Editing a nanobody against a bacterial Ig domain-containing protein

The target, a bacterial Ig domain-containing protein from Microbacteriaceae: MDAAEKAMRVFVQRDLPYDQWWKQLSPSLTPDGVYAFEYTDPRNVPASKVTGNGRVSAAPSATSITVLVPTDIGQYQVTLDRRVEDGTPPGPWLVDNMTPPGAD

The starting nanobody (VHH): QVQLQESGGGLVQAGGSLRLSCAVSGITIPADKLYWYRQAPGKQRELVAIITLDGIIKYADSAKGRFTISRDNTKNTVYLQMDNLKPEDTAVYYCNALVDFVKYWGQGTQVTVSS

Backbone model:
Amino acid sequence: MDAAEKAMRVFVQRDLPYDQWWKQLSPSLTPDGVYAFEYTDPRNVPASKVTGNGRVSAAPSATSITVLVPTDIGQYQVTLDRRVEDGTPPGPWLVDNMTPPGAD
Amino acid sequence: QVQLQESGGGLVQAGGSLRLSCAVSGITIPADKLYWYRQAPGKQRELVAIITLDGIIKYADSAKGRFTISRDNTKNTVYLQMDNLKPEDTAVYYCNALVDFVKYWGQGTQVTVSS
Repeated sequence: MDAAEKAMRVFVQRDLPYDQWWKQLSPSLTPDGVYAFEYTDPRNVPASKVTGNGRVSAAPSATSITVLVPTDIGQYQVTLDRRVEDGTPPGPWLVDNMTPPGAD
Repeated sequence: QVQLQESGGGLVQAGGSLRLSCAVSGITIPADKLYWYRQAPGKQRELVAIITLDGIIKYADSAKGRFTISRDNTKNTVYLQMDNLKPEDTAVYYCNALVDFVKYWGQGTQVTVSS
């Protein structure tokens, strides 16, 4: 949950220049998250403020969760994954996608 | 309603070529990014290629030099030209589009490369 809130607070900083925005955001992302948001103009991000704490809404597996993060435009859907490899501790939760409210 | 429809899959012998297409319907603005992913039996889905609206192109290492992604914005269509196909390229190939911060997936098209 902390990873989802941290990523969203960076994501909504629409006034940052792209290079600063991407430098702050990309360490929180899975490879698919990078593919989704690399070369995105932060001024086009639909939300501008995180308004509360995230809440887990789904956990389809031990390695995947969905967190709803409240924003000024509604509940943003944040999907996160973690790597789990035999013989090692589970990896950190990283953001796979951030979907605006109202998307199916 | 946004829909993605892949076509062009099939059975081909090693060394052959296929051209995949994916038409995106139900959009009023062009997709910011268009992608091809693939998933082989028993493996995780993996990126094959990305093309952005601005013309930035990225390939996975496995696709470099053999596959070419392109897009036609007047038709809202993304293509994947696959040359010198290998049995290791056998997978379901998925189209993916990022439109106005929402991801949409196609249902996939099977590509089978026989030796």

The site centered on a helical stretch of the target that included D32, Y35 and A36, and on the loop after it, E38 to T40. In the starting design, binder K33 and Y35, in CDR1, hydrogen-bonded to the target backbone there. From the framework, binder Y37 hydrogen-bonded to target D32 and binder L47 lay against target Y35, while CDR2 met target E38 and Y39. In CDR3, binder F101 sat among target F11, T40, N44, V45, P46 and P100.

Residues are numbered sequentially along each chain, not by an antibody scheme, and both chains happen to have a Y35. Edits always refer to the binder. All structures and binding outcomes described here were computed, and none was measured. Each mutant was made from and compared with the working design, meaning the best one up to that point.

Mutant 1. T52→S + D54→G + I56→S + D100→G trimmed side chains in CDR2 and CDR3. Binder I56 had rested on target Y39 and binder D100 had grazed target P100, while the other two had no lasting contact. The mutant was predicted to bind far worse, and the starting design was kept. It could not be placed on the target with confidence, so its contacts were unknown. Lost packing at position 56 or the flexibility of two new glycines may have been responsible.

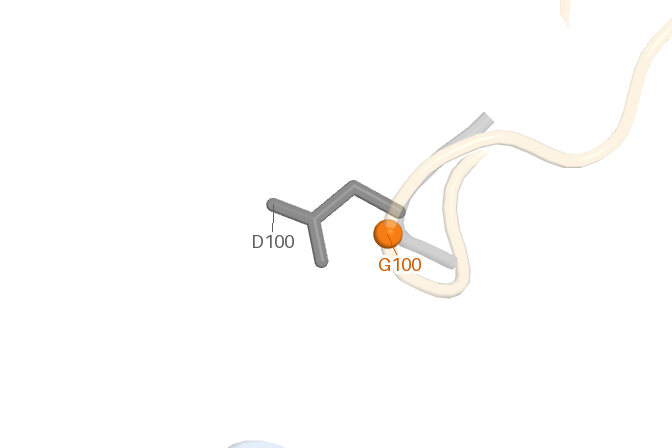
The D100→G edit, with no target residue near enough to draw; close-ups show the old side chain in gray, the new one in orange and target residues in blue. Dashes in these pictures mark polar contacts in a single prediction; a bond that most other predictions lack is treated as absent in the text.

Mutant 2. In T52→V + K58→I + D100→N + Y104→H, the main contact at stake was a salt bridge from binder K58 to target E38. Binder D100 had only brushed target P100, and binder T52 and Y104 had no steady partner. Predicted binding was stronger, and this became the working design. The new V52 and I58 both packed against target Y39, while binder N100 lightly touched target P46 and H104 made no lasting contact. Nonpolar surface around the tyrosine ring plausibly outweighed the lost salt bridge, though no single edit could be credited.

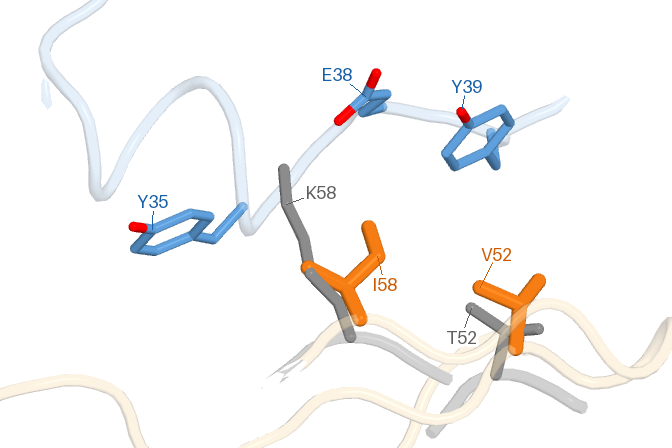
The K58→I and T52→V edits, with target Y35, E38 and Y39.

Mutant 3. Y35→R + I56→V altered two contact residues. Binder Y35 had lain against target Y35 and hydrogen-bonded to the backbone of target Y35 and A36, and binder I56 had leaned on target Y39. The pair was predicted to destabilize the complex severely and was dropped. No reliable binding arrangement emerged. Arginine can donate hydrogen bonds, but its flexible, charged chain may have been a poor substitute for a rigid ring, and valine may have fallen short of target Y39.

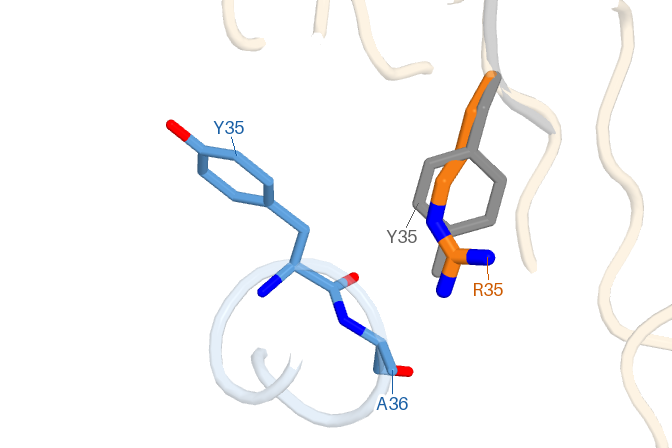
The Y35→R edit laid onto the earlier design's pose, with target Y35 and A36.

Mutant 4. Y35→K + L98→T + F101→W + K103→F replaced the same tyrosine along with part of CDR3. Binder F101 had nestled among target F11, F37, T40, N44, V45 and P46. Binder K103 had packed against target A36, and binder L98 had skimmed target A36 and T40. Predicted binding was much weaker, so the working design stood. The mutant's position on the target was uncertain. Tryptophan may have been too bulky for the phenylalanine's place, but losing binder Y35 could have mattered as much.

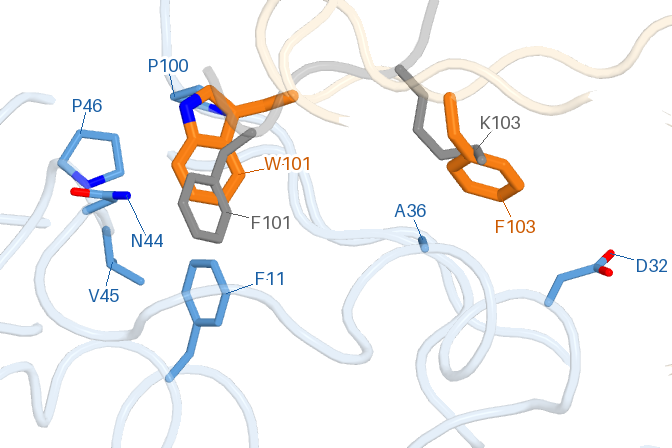
The F101→W and K103→F edits, with target residues including F11, A36, V45 and P46.

Mutant 5. Y35→V + I50→S + I56→L + V102→L spanned all three CDRs. Binder Y35, besides its backbone hydrogen bonds, had shared target Y35 with binder I50. Binder I56 had touched target Y39, and binder V102 had met target P100 and A103. This mutant was predicted to bind far worse and was set aside. There was no dependable structure to inspect, but shrinking two side chains around target Y35 probably left it poorly covered. The two leucines could not be judged separately.

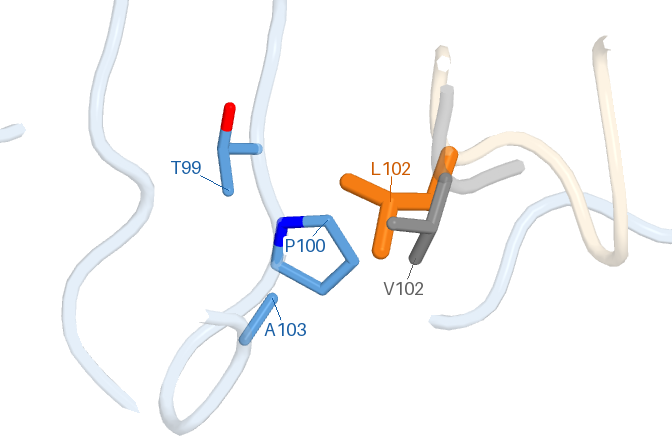
The V102→L edit, with target T99, P100 and A103.

Mutant 6. I29→S + I50→R exchanged two isoleucines for polar residues. Binder I29 had made no consistent contact, whereas I50 had packed against target Y35. The edits were predicted to stabilize the complex, and both were carried forward. R50 kept that packing, hydrogen-bonded to the backbone of target Y35, reached target Y39 and formed a salt bridge with target E38. S29 found no partner, and binder K103 lost its contact with target A36. Although it was not tested alone, the arginine was the likelier cause, since its long stem could pack while its charged tip paired with the glutamate.

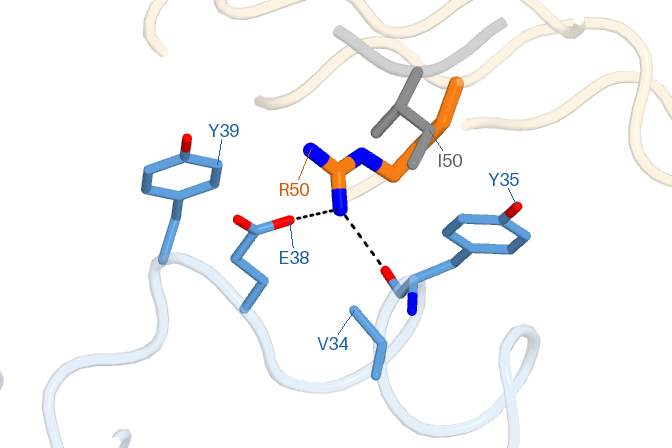
The I50→R edit, with target V34, Y35, E38 and Y39.

Mutant 7. D32→I + N100→T + F101→Y + V102→I fell mostly in CDR3. Binder D32 and N100 had been at the fringes of target T40 and P100, respectively. Binder F101 had occupied the patch around target F11, V45 and P46, with binder V102 against target P100 and A103. Predicted binding weakened sharply, and none of the edits was kept. The complex could not be modelled confidently. An added hydroxyl at 101 or extra bulk at 102 might have crowded a close fit.

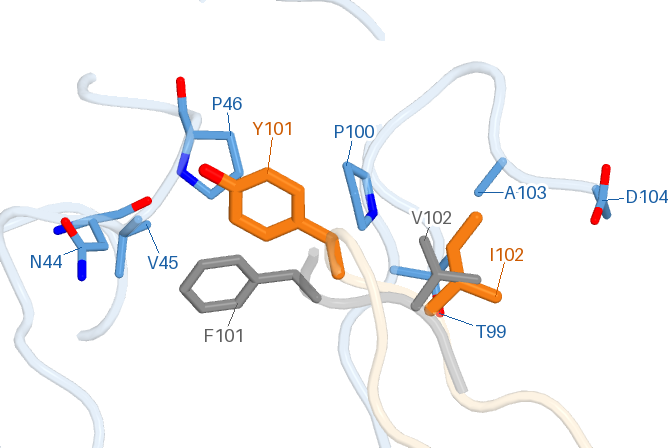
The F101→Y and V102→I edits laid onto the earlier design's pose, with target residues including N44, V45, P46, P100 and A103.

Mutant 8. Y35→M changed only the binder tyrosine that packed against target Y35 and hydrogen-bonded to its backbone. The mutant was predicted to bind worse, so tyrosine stayed. Methionine preserved the packing but not the hydrogen bond. Elsewhere, binder L98 lost target A36, binder F101 gained target F37, and binder K103 gained a salt bridge and a backbone hydrogen bond with target D96. Those gains did not compensate, which suggested that position 35 needed the tyrosine's precisely held hydroxyl as well as nonpolar bulk.

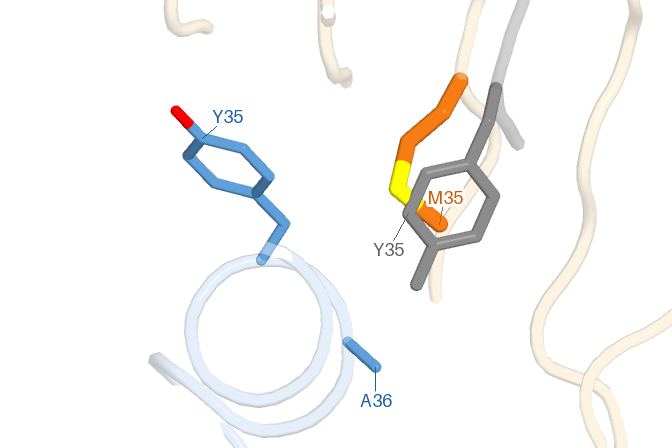
The Y35→M edit, with target Y35 and A36.

Mutant 9. S29→I + R50→I + V52→T + D54→G restored three starting residues and added a glycine. Binder R50 had engaged target Y35, E38 and Y39, and binder V52 had just reached target Y39. Binder S29 and D54 had no steady contacts. The combination was predicted to destabilize the complex greatly and was discarded. No trustworthy pose was found. Losing the arginine's polar bonds probably contributed, but the starting design had managed with I29, I50 and T52, so the glycine or the changed background may also have mattered.

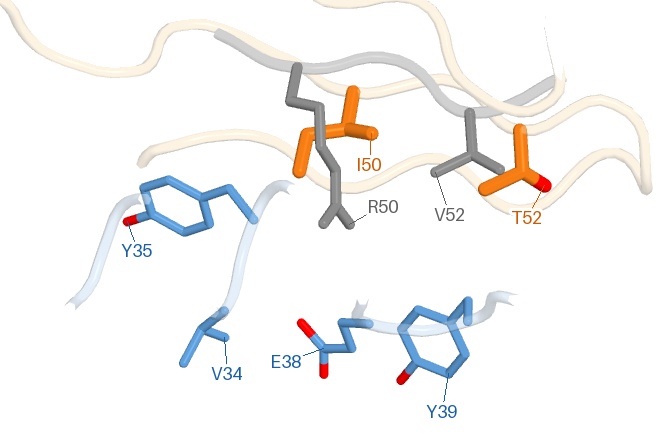
The R50→I and V52→T edits, with target V34, Y35, E38 and Y39.

Mutant 10. I58→E + F101→P + V102→I + K103→R combined a CDR2 edit with three in CDR3. Binder I58 had grazed target E38, and binder F101 had filled its patch by target F11 and P46. Binder V102 had touched target P100 and A103, and binder K103 had lain on target N97. Predicted binding was far weaker, leaving the working design unchanged. The new contacts could not be established. Proline would remove the aromatic ring and constrain the loop, and a glutamate near target E38 could be repelled.

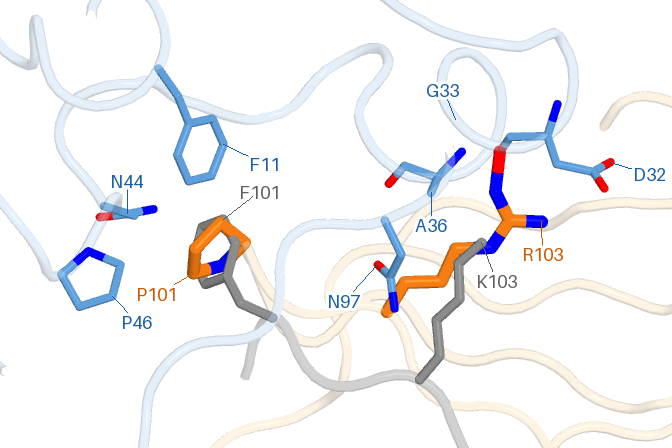
The F101→P and K103→R edits, with target residues including F11, N44, P46 and N97.

Mutant 11. L98→D put an acid in place of a CDR3 leucine that had packed against target A36. This single edit was predicted to make binding much worse and was not adopted. The nanobody no longer took up a well-defined position. A short, charged side chain would probably lose the packing and pay to shed its water beside an alanine that offered no countercharge.

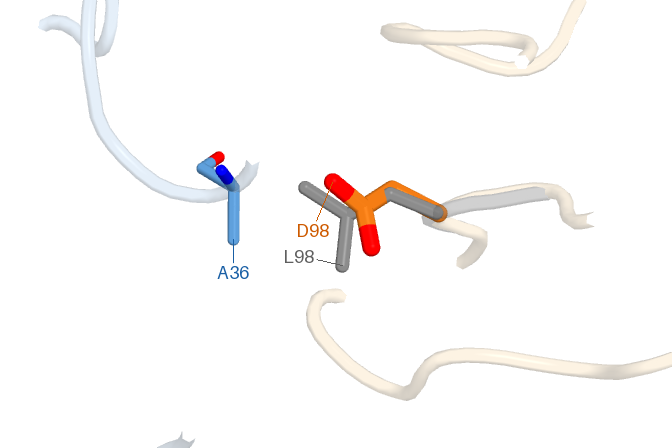
The L98→D edit laid onto the earlier design's pose, with target A36.

Mutant 12. I56→T kept a branched side chain where the binder had rested on target Y39, but made it smaller and more polar. Predicted binding fell steeply, and isoleucine was retained. No convincing complex was obtained. The likely explanation was that the ring of target Y39 needed the isoleucine's larger nonpolar surface. Edits at this position may therefore have contributed to the losses in mutants 1, 3 and 5.

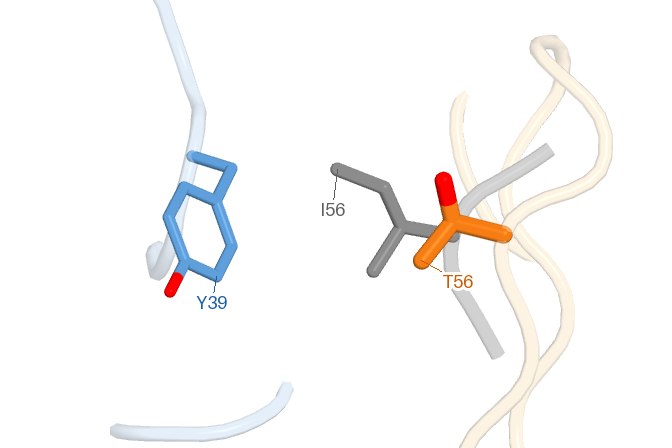
The I56→T edit, with target Y39.

Mutant 13. L98→M gave the leucine beside target A36 a longer, unbranched replacement. The mutant was predicted to bind better and became the working design. M98 held on to target A36 and also reached target F37, although binder R50 stopped packing against target Y39. Taken with the aspartate result, this suggested that the position suited a nonpolar side chain, with methionine's reach and flexibility improving the fit.

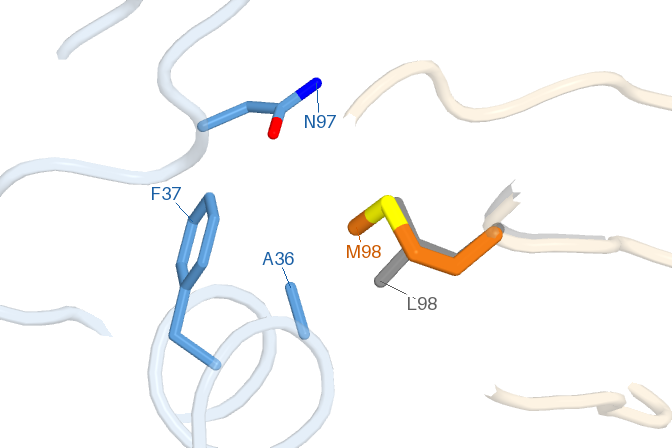
The L98→M edit, with target A36, F37 and N97.

Mutant 14. H104→Y restored the starting residue at a position with no steady target contact. Predicted binding was about the same, and the working design kept histidine. The tyrosine found no partner either, and binder V102 lost its contact with target A103 at no evident cost. This implied that Y104→H had contributed little to mutant 2.

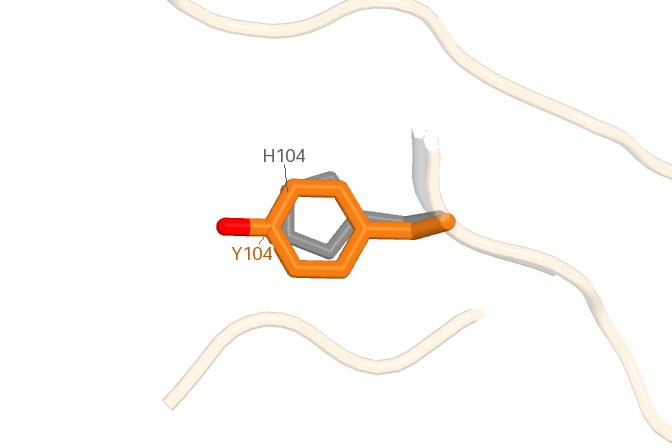
The H104→Y edit, with no target residue close enough to be shown.

Mutant 15. K33→N + I56→R changed CDR1 and CDR2 together. Binder K33 had packed against target A36 and hydrogen-bonded to target T40 and the backbone of A36 and E38, while binder I56 had sat on target Y39. The pair was predicted to destabilize the complex markedly and was rejected. N33 only skimmed target Y35, A36 and E38, whereas R56 still packed against target Y39. Binder R50 lost its hold on target Y35 and regained Y39, and binder F101 traded target P100 for F37. Asparagine was probably too short to make the lysine's hydrogen bonds, though a charge at the sensitive position 56 could have shared the blame.

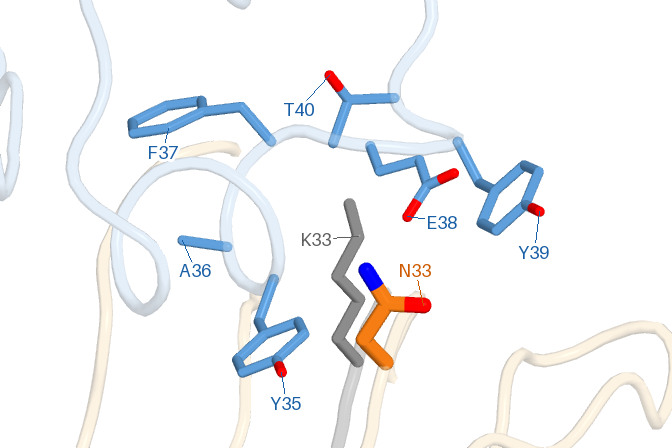
The K33→N edit, with target Y35 through T40.

Mutant 16. R50→K + V52→T preserved the charge at one position and the shape at the other. Binder R50 had packed against target Y35, hydrogen-bonded to its backbone and paired with target E38, and binder V52 had touched target Y39. Predicted binding was much weaker, so neither edit was kept. The mutant could not be positioned reliably. Lysine may have been unable to bridge two partners as arginine's broad tip did, and threonine added polarity beside the tyrosine ring, but these effects were not separated.

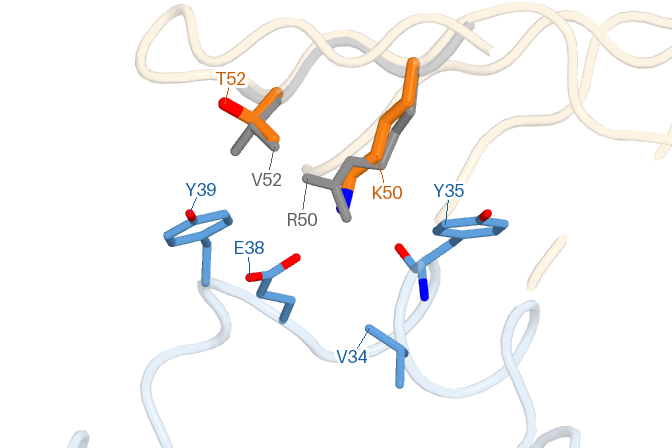
The R50→K and V52→T edits laid onto the earlier design's pose, with target V34, Y35, E38 and Y39.

The best design overall was mutant 13, which carried I29→S + I50→R + T52→V + K58→I + L98→M + D100→N + Y104→H. It was predicted to bind far better than the starting nanobody, and its interface was modelled with confidence.

Its sequence: QVQLQESGGGLVQAGGSLRLSCAVSGITSPADKLYWYRQAPGKQRELVARIVLDGIIIYADSAKGRFTISRDNTKNTVYLQMDNLKPEDTAVYYCNAMVNFVKHWGQGTQVTVSS

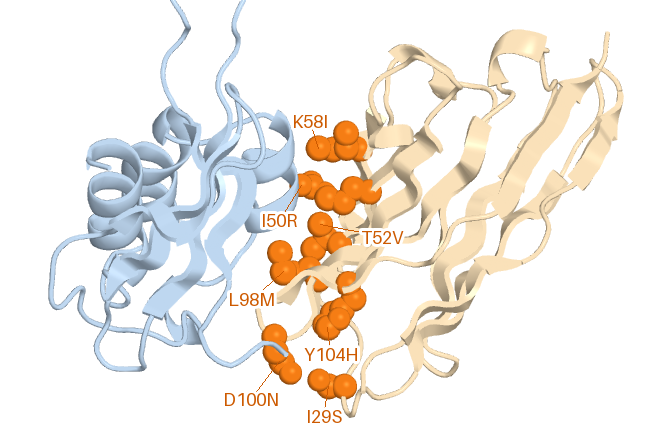
The whole final complex, with the target in pale blue, the binder in pale orange and side chains that differ from the start as orange spheres.

Against this target, the predictions favored a binder that hydrogen-bonded to the backbone from target Y35 to E38 and surrounded those bonds with nonpolar packing. On the binder, the polar work fell to a long lysine at 33, a tyrosine at 35 and an arginine at 50, which also paired with target E38. The packing came from isoleucine at 56 and valine at 52 against target Y39, and methionine at 98 against target A36 and F37. Binder F101 and V102 covered the patch around target F11, P46 and P100, though they were only ever edited alongside other residues. Framework Y37 and L47 also made contact but were never varied, and position 104 accepted histidine or tyrosine.

The single edits argued most clearly against removing the tyrosine at binder position 35, putting a small polar residue at 56 or placing an acid at 98. With less certainty, the predictions also discouraged shortening binder K33, replacing R50 or F101, and introducing glycine into the loops. Even chemically similar replacements at the interface could come with a large predicted loss of binding.